The target is peptide methionine sulfoxide reductase MsrA from Betaproteobacteria.

Target sequence: MVETTFLAGGCFWCLEAVFQRVRGVSRVQSGYMGGELAQPSYEKICSGRTGHAEVVCVHFDPAQVSFESLLEIFFAIHDPTTLNRQGHDIGSQYRSAVFAVGSQQLEQAQAFLQRLGQSGHYKDPIVTQLQLVTEAEFTGQAGITSKTFWPAEADHDNYFDRNPYQGYCMAVVRPKVEKAASLFADRLA

Starting minibinder sequence: MKPYRIRIFVRVENKEQLEAVKEAMEKFKEKREELSELLEVVYNFGGGIEFEIPIKPGVSEEEVEEIADELSEAFEELYKEHGVSSRMPVEEED

The two are predicted to dock like this:
Amino acid sequence: MVETTFLAGGCFWCLEAVFQRVRGVSRVQSGYMGGELAQPSYEKICSGRTGHAEVVCVHFDPAQVSFESLLEIFFAIHDPTTLNRQGHDIGSQYRSAVFAVGSQQLEQAQAFLQRLGQSGHYKDPIVTQLQLVTEAEFTGQAGITSKTFWPAEADHDNYFDRNPYQGYCMAVVRPKVEKAASLFADRLA
Amino acid sequence: MKPYRIRIFVRVENKEQLEAVKEAMEKFKEKREELSELLEVVYNFGGGIEFEIPIKPGVSEEEVEEIADELSEAFEELYKEHGVSSRMPVEEED
């Protein structure tokens, strides 16, 4: 059985590169979610005014990787305490967010965020947005809303693997891939 | 020592945002004598503005990160006041 979830935590090239390497994850699709603009382009997203976050749609087999394990990786590779920012990337498209698919994921994410906030690991408050979405909502079957997921342009597919020496990839993406490999070696393919 | 480069990709949608970005960059340059060059690529709707700040060899990695943090603070204020979004990779050159 394949489950779906949506994670936002800075540039989706970073999230794609990391989550593509997780054992039990069968597909990672970069895109946009959280805003009212339909069919957004990457150019429009970069204005920071569409309300969309850059997200990855993660398809995973819960028998091979739990949603909680995905959250452990997610929160290890981004800063969840910076409102509308990730590192030096500034704008609402880079915000920390989880779009939980169904009530079970929502409850797991709420519990995870509570434990993370109580851990003492962060000096500033966690500002990750948590939203409940359904399949009918993120596919647009229930109408186009801010809970609809929009796939990114094909030029973004597998960007890090196709462009490993591109400046942003070397400066920003690679350190996150290496951090994930260091911390979660037993969970990567 | 390896030189560094801070690149700033800024999306502006109108003249007011463009002028605010230019003013912020001029103020920053006045505070930081180690900046050797600032490049303004092209302003247009649908495109972006790219600045490049080369950091001469001999500046420590710690100081480069301090410069990047100061720029991020400036661009965070631009975001708050003018809605200007930006990306700023700090690149190491060989």

All structures and binding outcomes here are predicted from models of the binder with its target; none is measured.

## Trial 1: S72N

True or false: S72N would cost the binder some of its binding to the target.

Prediction: True, the modelled loss is large. In the parent, here the starting design, S72 on the second helix hydrogen-bonds to the target's H88. Asparagine can also form hydrogen bonds, but its larger amide may not fit. The variant has no reliable pose, and the parent stays.

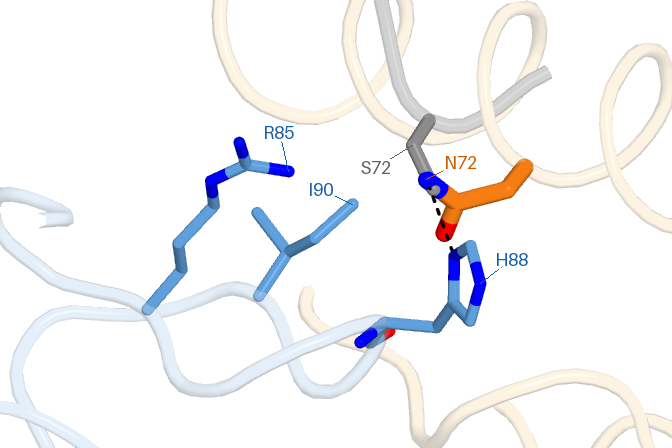
S72N beside target R85, H88 and I90, with the old side chain gray, the new one orange and target residues blue. The close-ups each come from a single predicted structure, whose polar contacts are dashed; the discussion ignores those that don't recur across predictions.

## Trial 2: A68V

Does A68V retain, exceed or fall short of the parent's binding?

Prediction: It falls far short in the model and is dropped. The binder's A68, one helical turn from S72, rests against target H88. Valine adds two methyl groups and suits a helix less well. Crowding is plausible, though no dependable complex emerges to show it.

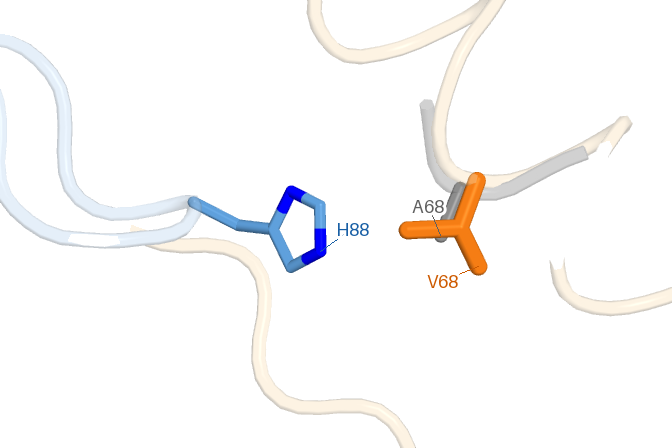
A68V near target H88.

## Trial 3: E65L

Is E65L expected to increase affinity for the target?

Prediction: No, a large decrease is expected. The binder's E65, on the same helix, hydrogen-bonds to target H88, which leucine's side chain cannot do. The variant's placement is too uncertain to say whether that bond is the cause, and the parent is kept.

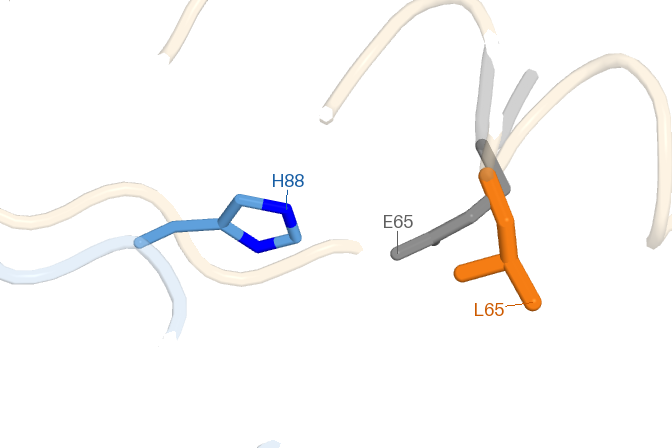
E65L near target H88.

## Trial 4: R11Y

Gain, loss or no change from R11Y?

Prediction: A gain in computed binding. On the binder's first strand, R11 lies against E43, C46 and S47 of a target helix. Tyrosine keeps only the C46 contact, so the contacts alone do not explain the gain. A flat, rigid ring may suit the cysteine's surface better than a flexible, charged chain. R11Y joins the parent.

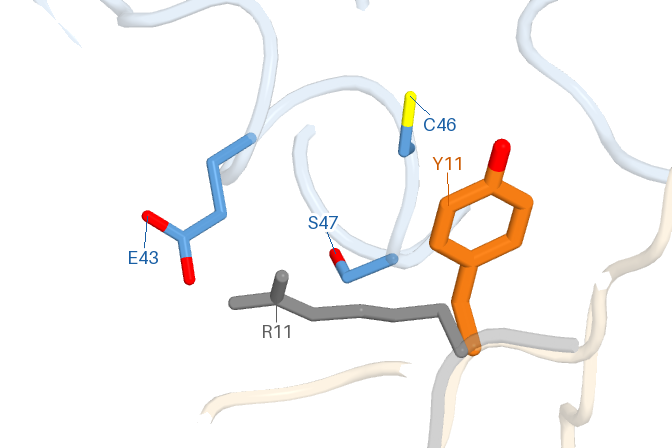
R11Y beside target E43, C46 and S47.

## Trial 5: E13N

Is the E13N variant predicted to be the better binder?

Prediction: No, it is predicted to be much worse. The binder's loop residue E13 touches target S47 and forms a salt bridge with target R49. Shorter, neutral asparagine still meets R49 but loses both the charge pairing and S47, which probably explains the decline. E13 stays.

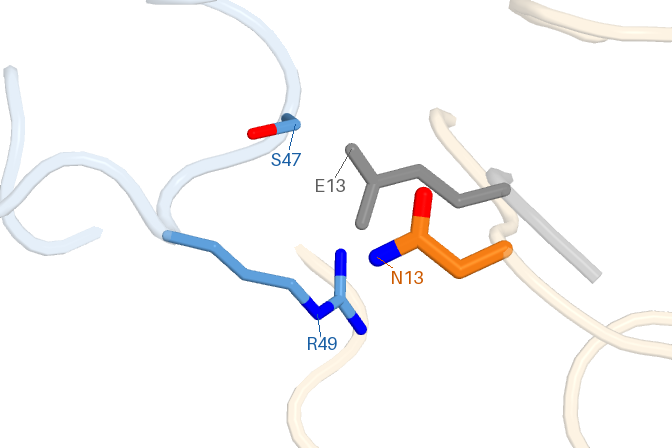
E13N beside target S47 and R49.

## Trial 6: Q17M

Could you tell me whether Q17M loses or gains affinity relative to the parent?

Prediction: Neither, as modelled affinity is about the same. Q17, on the binder's first helix, only grazes target R49, and so does methionine. Polarity seems to matter little at such a marginal contact. The parent is unchanged.

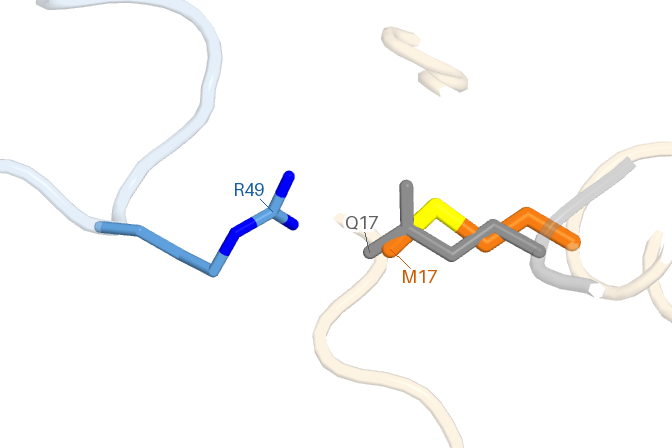
Q17M near target R49.

## Trial 7: E91L

True or false: E91L would weaken binding to the target.

Prediction: True, computed binding falls sharply. E91, on the binder's fourth strand, sits against target G167. Leucine removes a charge and adds a branched, hydrophobic group, but without a trustworthy pose the cause remains unclear. The replacement is discarded.

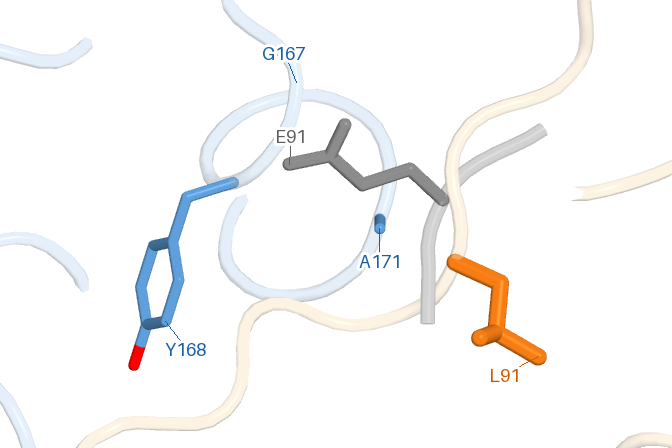
E91L beside target G167, Y168 and A171.

## Trial 8: G48F+P89Y

Does G48F+P89Y retain, exceed or fall short of the parent's binding?

Prediction: It exceeds it in the model. On the binder's third strand, G48 has no lasting target contact, whereas phenylalanine reaches target E43 and C46. On the fourth strand, P89 touches target Y168, while tyrosine spreads across G167, Y168 and A171.

The binder's Y11 also picks up target S47, while its E65 loses the bond to H88 and its E91 leaves G167. Both new rings plausibly cover more of the target's helical surfaces, but neither is tested alone, so the credit is shared. Both enter the parent.

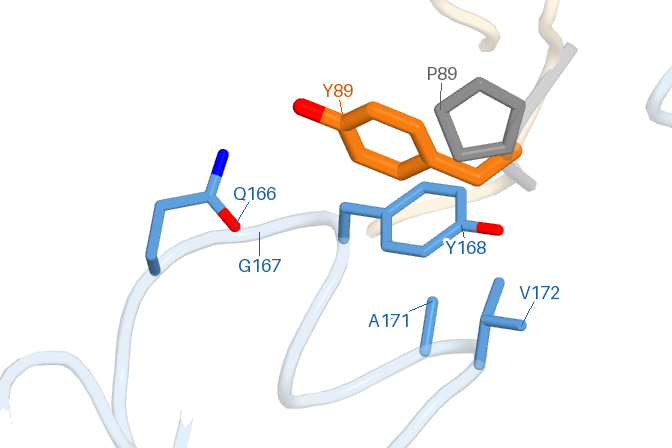
P89Y beside target Q166, G167, Y168, A171 and V172.

## Trial 9: Y11E

Is Y11E expected to raise the binder's affinity?

Prediction: No, a steep drop is expected. The binder's Y11 contacts target C46 and S47, while glutamate keeps only C46. The binder's F48 also loses C46, although its S85 gains a hydrogen bond to the backbone of target S47. Removing the ring may loosen this patch, and the new negative charge may be unwelcome near target E43. Y11 stays.

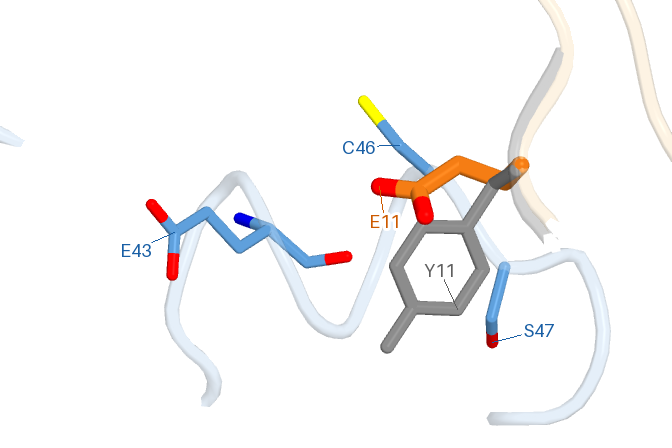
Y11E beside target E43, C46 and S47.

## Trial 10: S72A+E73D

Gain, loss or no change from S72A+E73D?

Prediction: Essentially no change in computed binding. On the binder's second helix, A72 packs against target H88 in place of serine's hydrogen bond. D73 forms a salt bridge with target R85, where E73 had no consistent contact.

Elsewhere, the binder's D69 gains a hydrogen bond to H88 and its E76 meets target I90, but its M88 loses a backbone bond to H88. These shifts may offset one another. Neither replacement is adopted.

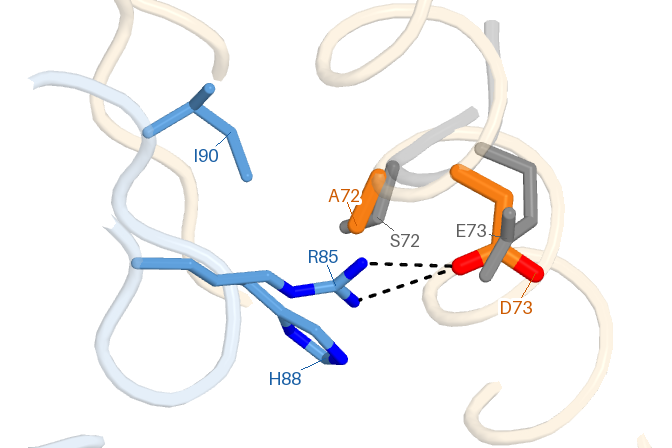
S72A+E73D beside target R85, H88 and I90.

## Trial 11: S72A

Is S72A alone predicted to make a better binder?

Prediction: No, it is predicted to be comparable, and the parent stays. Again alanine rests on target H88, the binder's D69 bonds to that histidine, and its M88 loses the backbone bond. The D73 salt bridge in the previous trial therefore adds no evident benefit. Since alanine is tolerated and asparagine, in an earlier parent, is not, small size seems more important here than the hydroxyl.

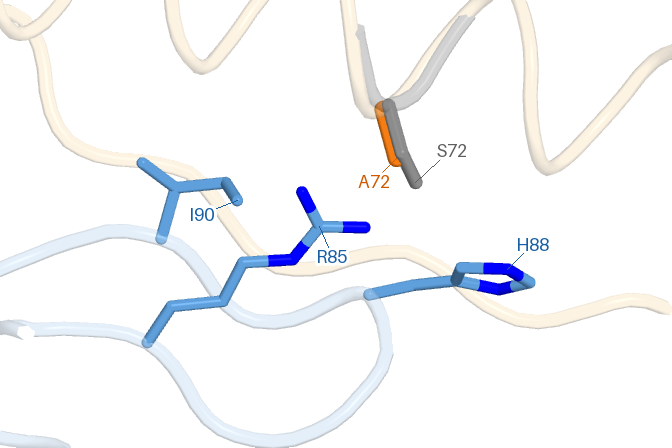
S72A beside target R85, H88 and I90.

## Trial 12: E40V

Could you say whether E40V loses or gains affinity?

Prediction: Neither, with modelled affinity roughly level. Position 40 lies on the binder's second strand. Valine generally suits strands, but neither it nor glutamate makes a persistent target contact, which fits the lack of effect. E40 is kept.

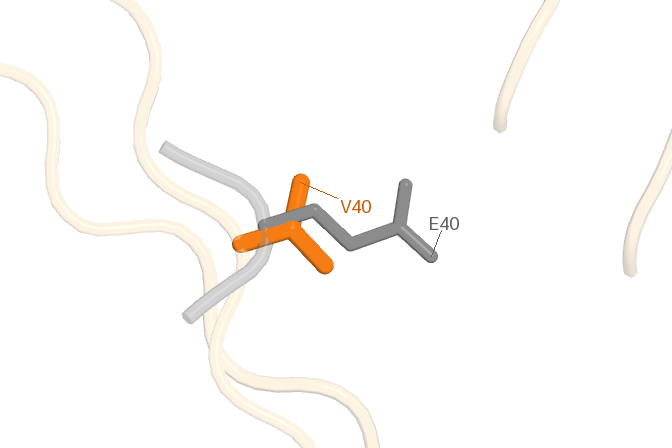
E40V, with no target residue close enough to be drawn.

## Trial 13: A68E+S85Y

True or false: A68E+S85Y would cost the binder some binding.

Prediction: True, much of the computed binding is lost. The binder's A68 now only brushes target H88. Its S85, on the fourth strand, hydrogen-bonds to target Q93 and the backbone of target C46. Both replacements add bulk, and tyrosine moves the hydroxyl far from where serine holds it. No reliable pose emerges, and either replacement could be responsible. Both are dropped.

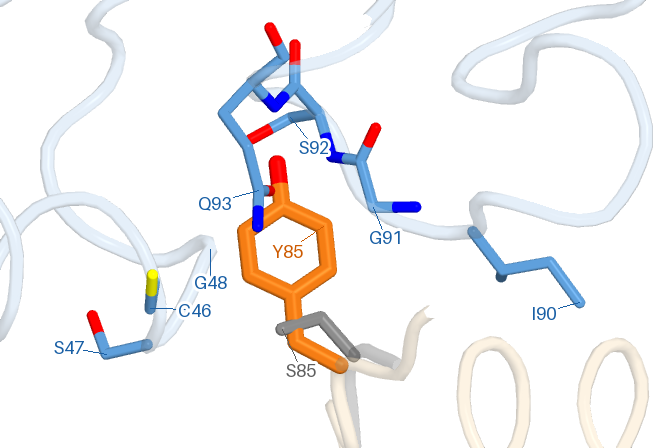
S85Y, laid onto the parent's pose, beside target C46, S47, G48, I90, G91, S92 and Q93.

## Trial 14: Y11F

Does Y11F retain, exceed or fall short of the parent's binding?

Prediction: It retains it in the model. Phenylalanine at binder position 11 keeps the contact with target C46 but gives up S47. This suggests that the ring matters and the hydroxyl is dispensable. With no gain, Y11 remains.

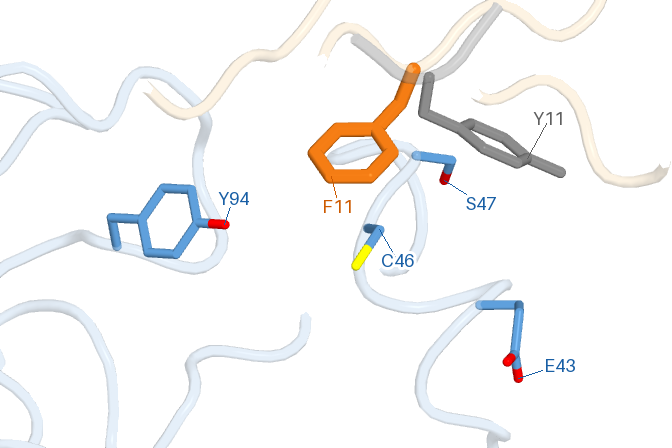
Y11F beside target E43, C46, S47 and Y94.

## Trial 15: E65K+Y79F

Is E65K+Y79F expected to increase affinity?

Prediction: No, a decrease is expected. Both positions are on the binder's second helix. E65 makes only a glancing contact with target H88, and lysine reverses the charge and holds no contact. F79 keeps tyrosine's packing on target N84, I90 and G91 but cannot hydrogen-bond to the backbone of S92. The binder's G46 gains a backbone hydrogen bond to target E43.

The missing hydroxyl is a plausible cause, but so is the change at 65, where leucine also fares poorly. The parent stays.

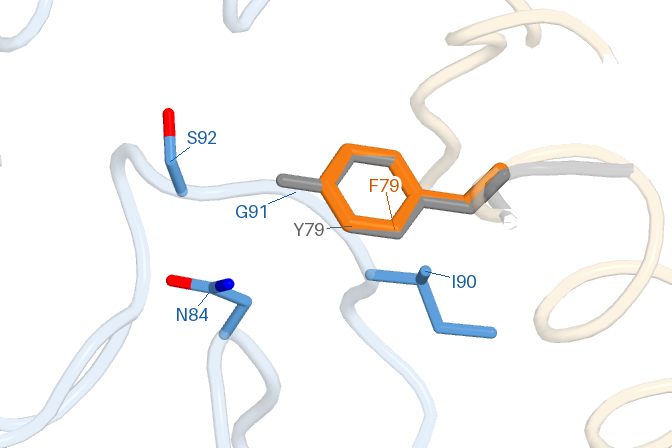
Y79F beside target N84, I90, G91 and S92.

## Trial 16: Y11L

Gain, loss or no change from Y11L?

Prediction: A loss in computed binding. Leucine at binder position 11 touches target C46 and S47, as tyrosine does, and the binder's E65 regains its bond to target H88. The contacts thus do not explain the loss. Since tyrosine and phenylalanine outperform leucine, arginine and glutamate, a flat aromatic face probably matters more than hydrophobicity alone. Y11 is kept.

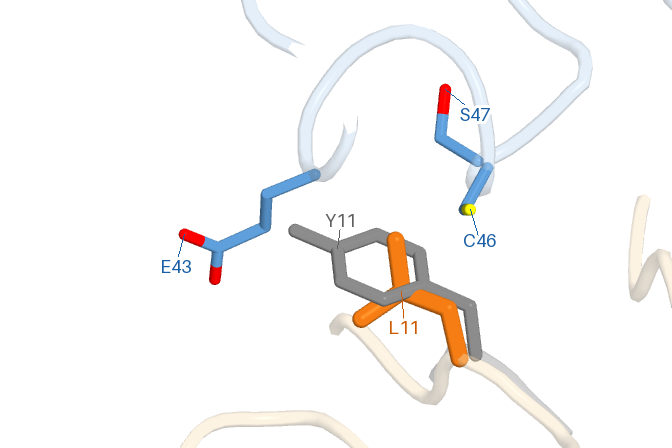
Y11L beside target E43, C46 and S47.

## What the target wants from a binder

The best design is R11Y+G48F+P89Y, from trial 8. It is predicted to bind far better than the starting design, with a confidently modelled interface.

Final sequence: MKPYRIRIFVYVENKEQLEAVKEAMEKFKEKREELSELLEVVYNFGGFIEFEIPIKPGVSEEEVEEIADELSEAFEELYKEHGVSSRMYVEEED

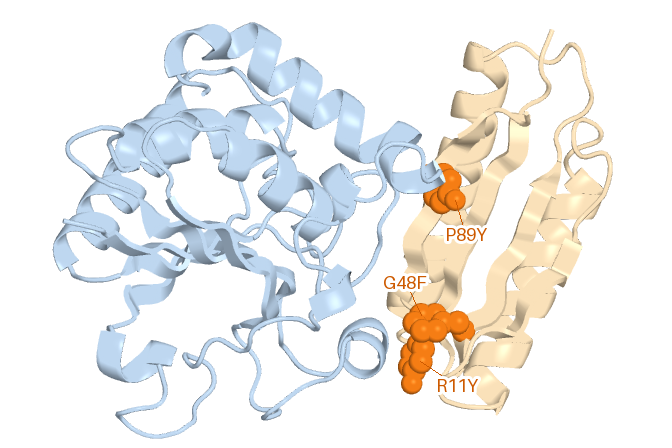
The whole final complex, with the target pale blue, the binder pale orange and the side chains that differ from the start as orange spheres.

The predictions favor aromatic side chains against the target's helices: tyrosine or phenylalanine at binder position 11 over C46, and the jointly tested F48 and Y89, against E43 and C46 and against G167, Y168 and A171 respectively. They also favor keeping the binder's acidic E13 paired with target R49.

The target loop around H88 and I90 anchors the modelled complex. The binder's S86 and M88 form backbone bonds with it, while its S85 bonds to target C46 and Q93 and its R87 to target Y42. From the binder's second helix, E76 pairs with target R85, and Y79 both packs against the loop and bonds to the backbone of S92. Facing H88, the models prefer small residues: alanine at 68 and serine or alanine at 72.

The predictions argue against bulk at binder positions 68 and 72, glutamate or leucine at 11, asparagine at 13, and leucine at 65 or 91, even though those last two sites make little contact in the final model. They also disfavor A68E+S85Y and E65K+Y79F as pairs. The peripheral replacements at 17 and 40 offer no predicted gain.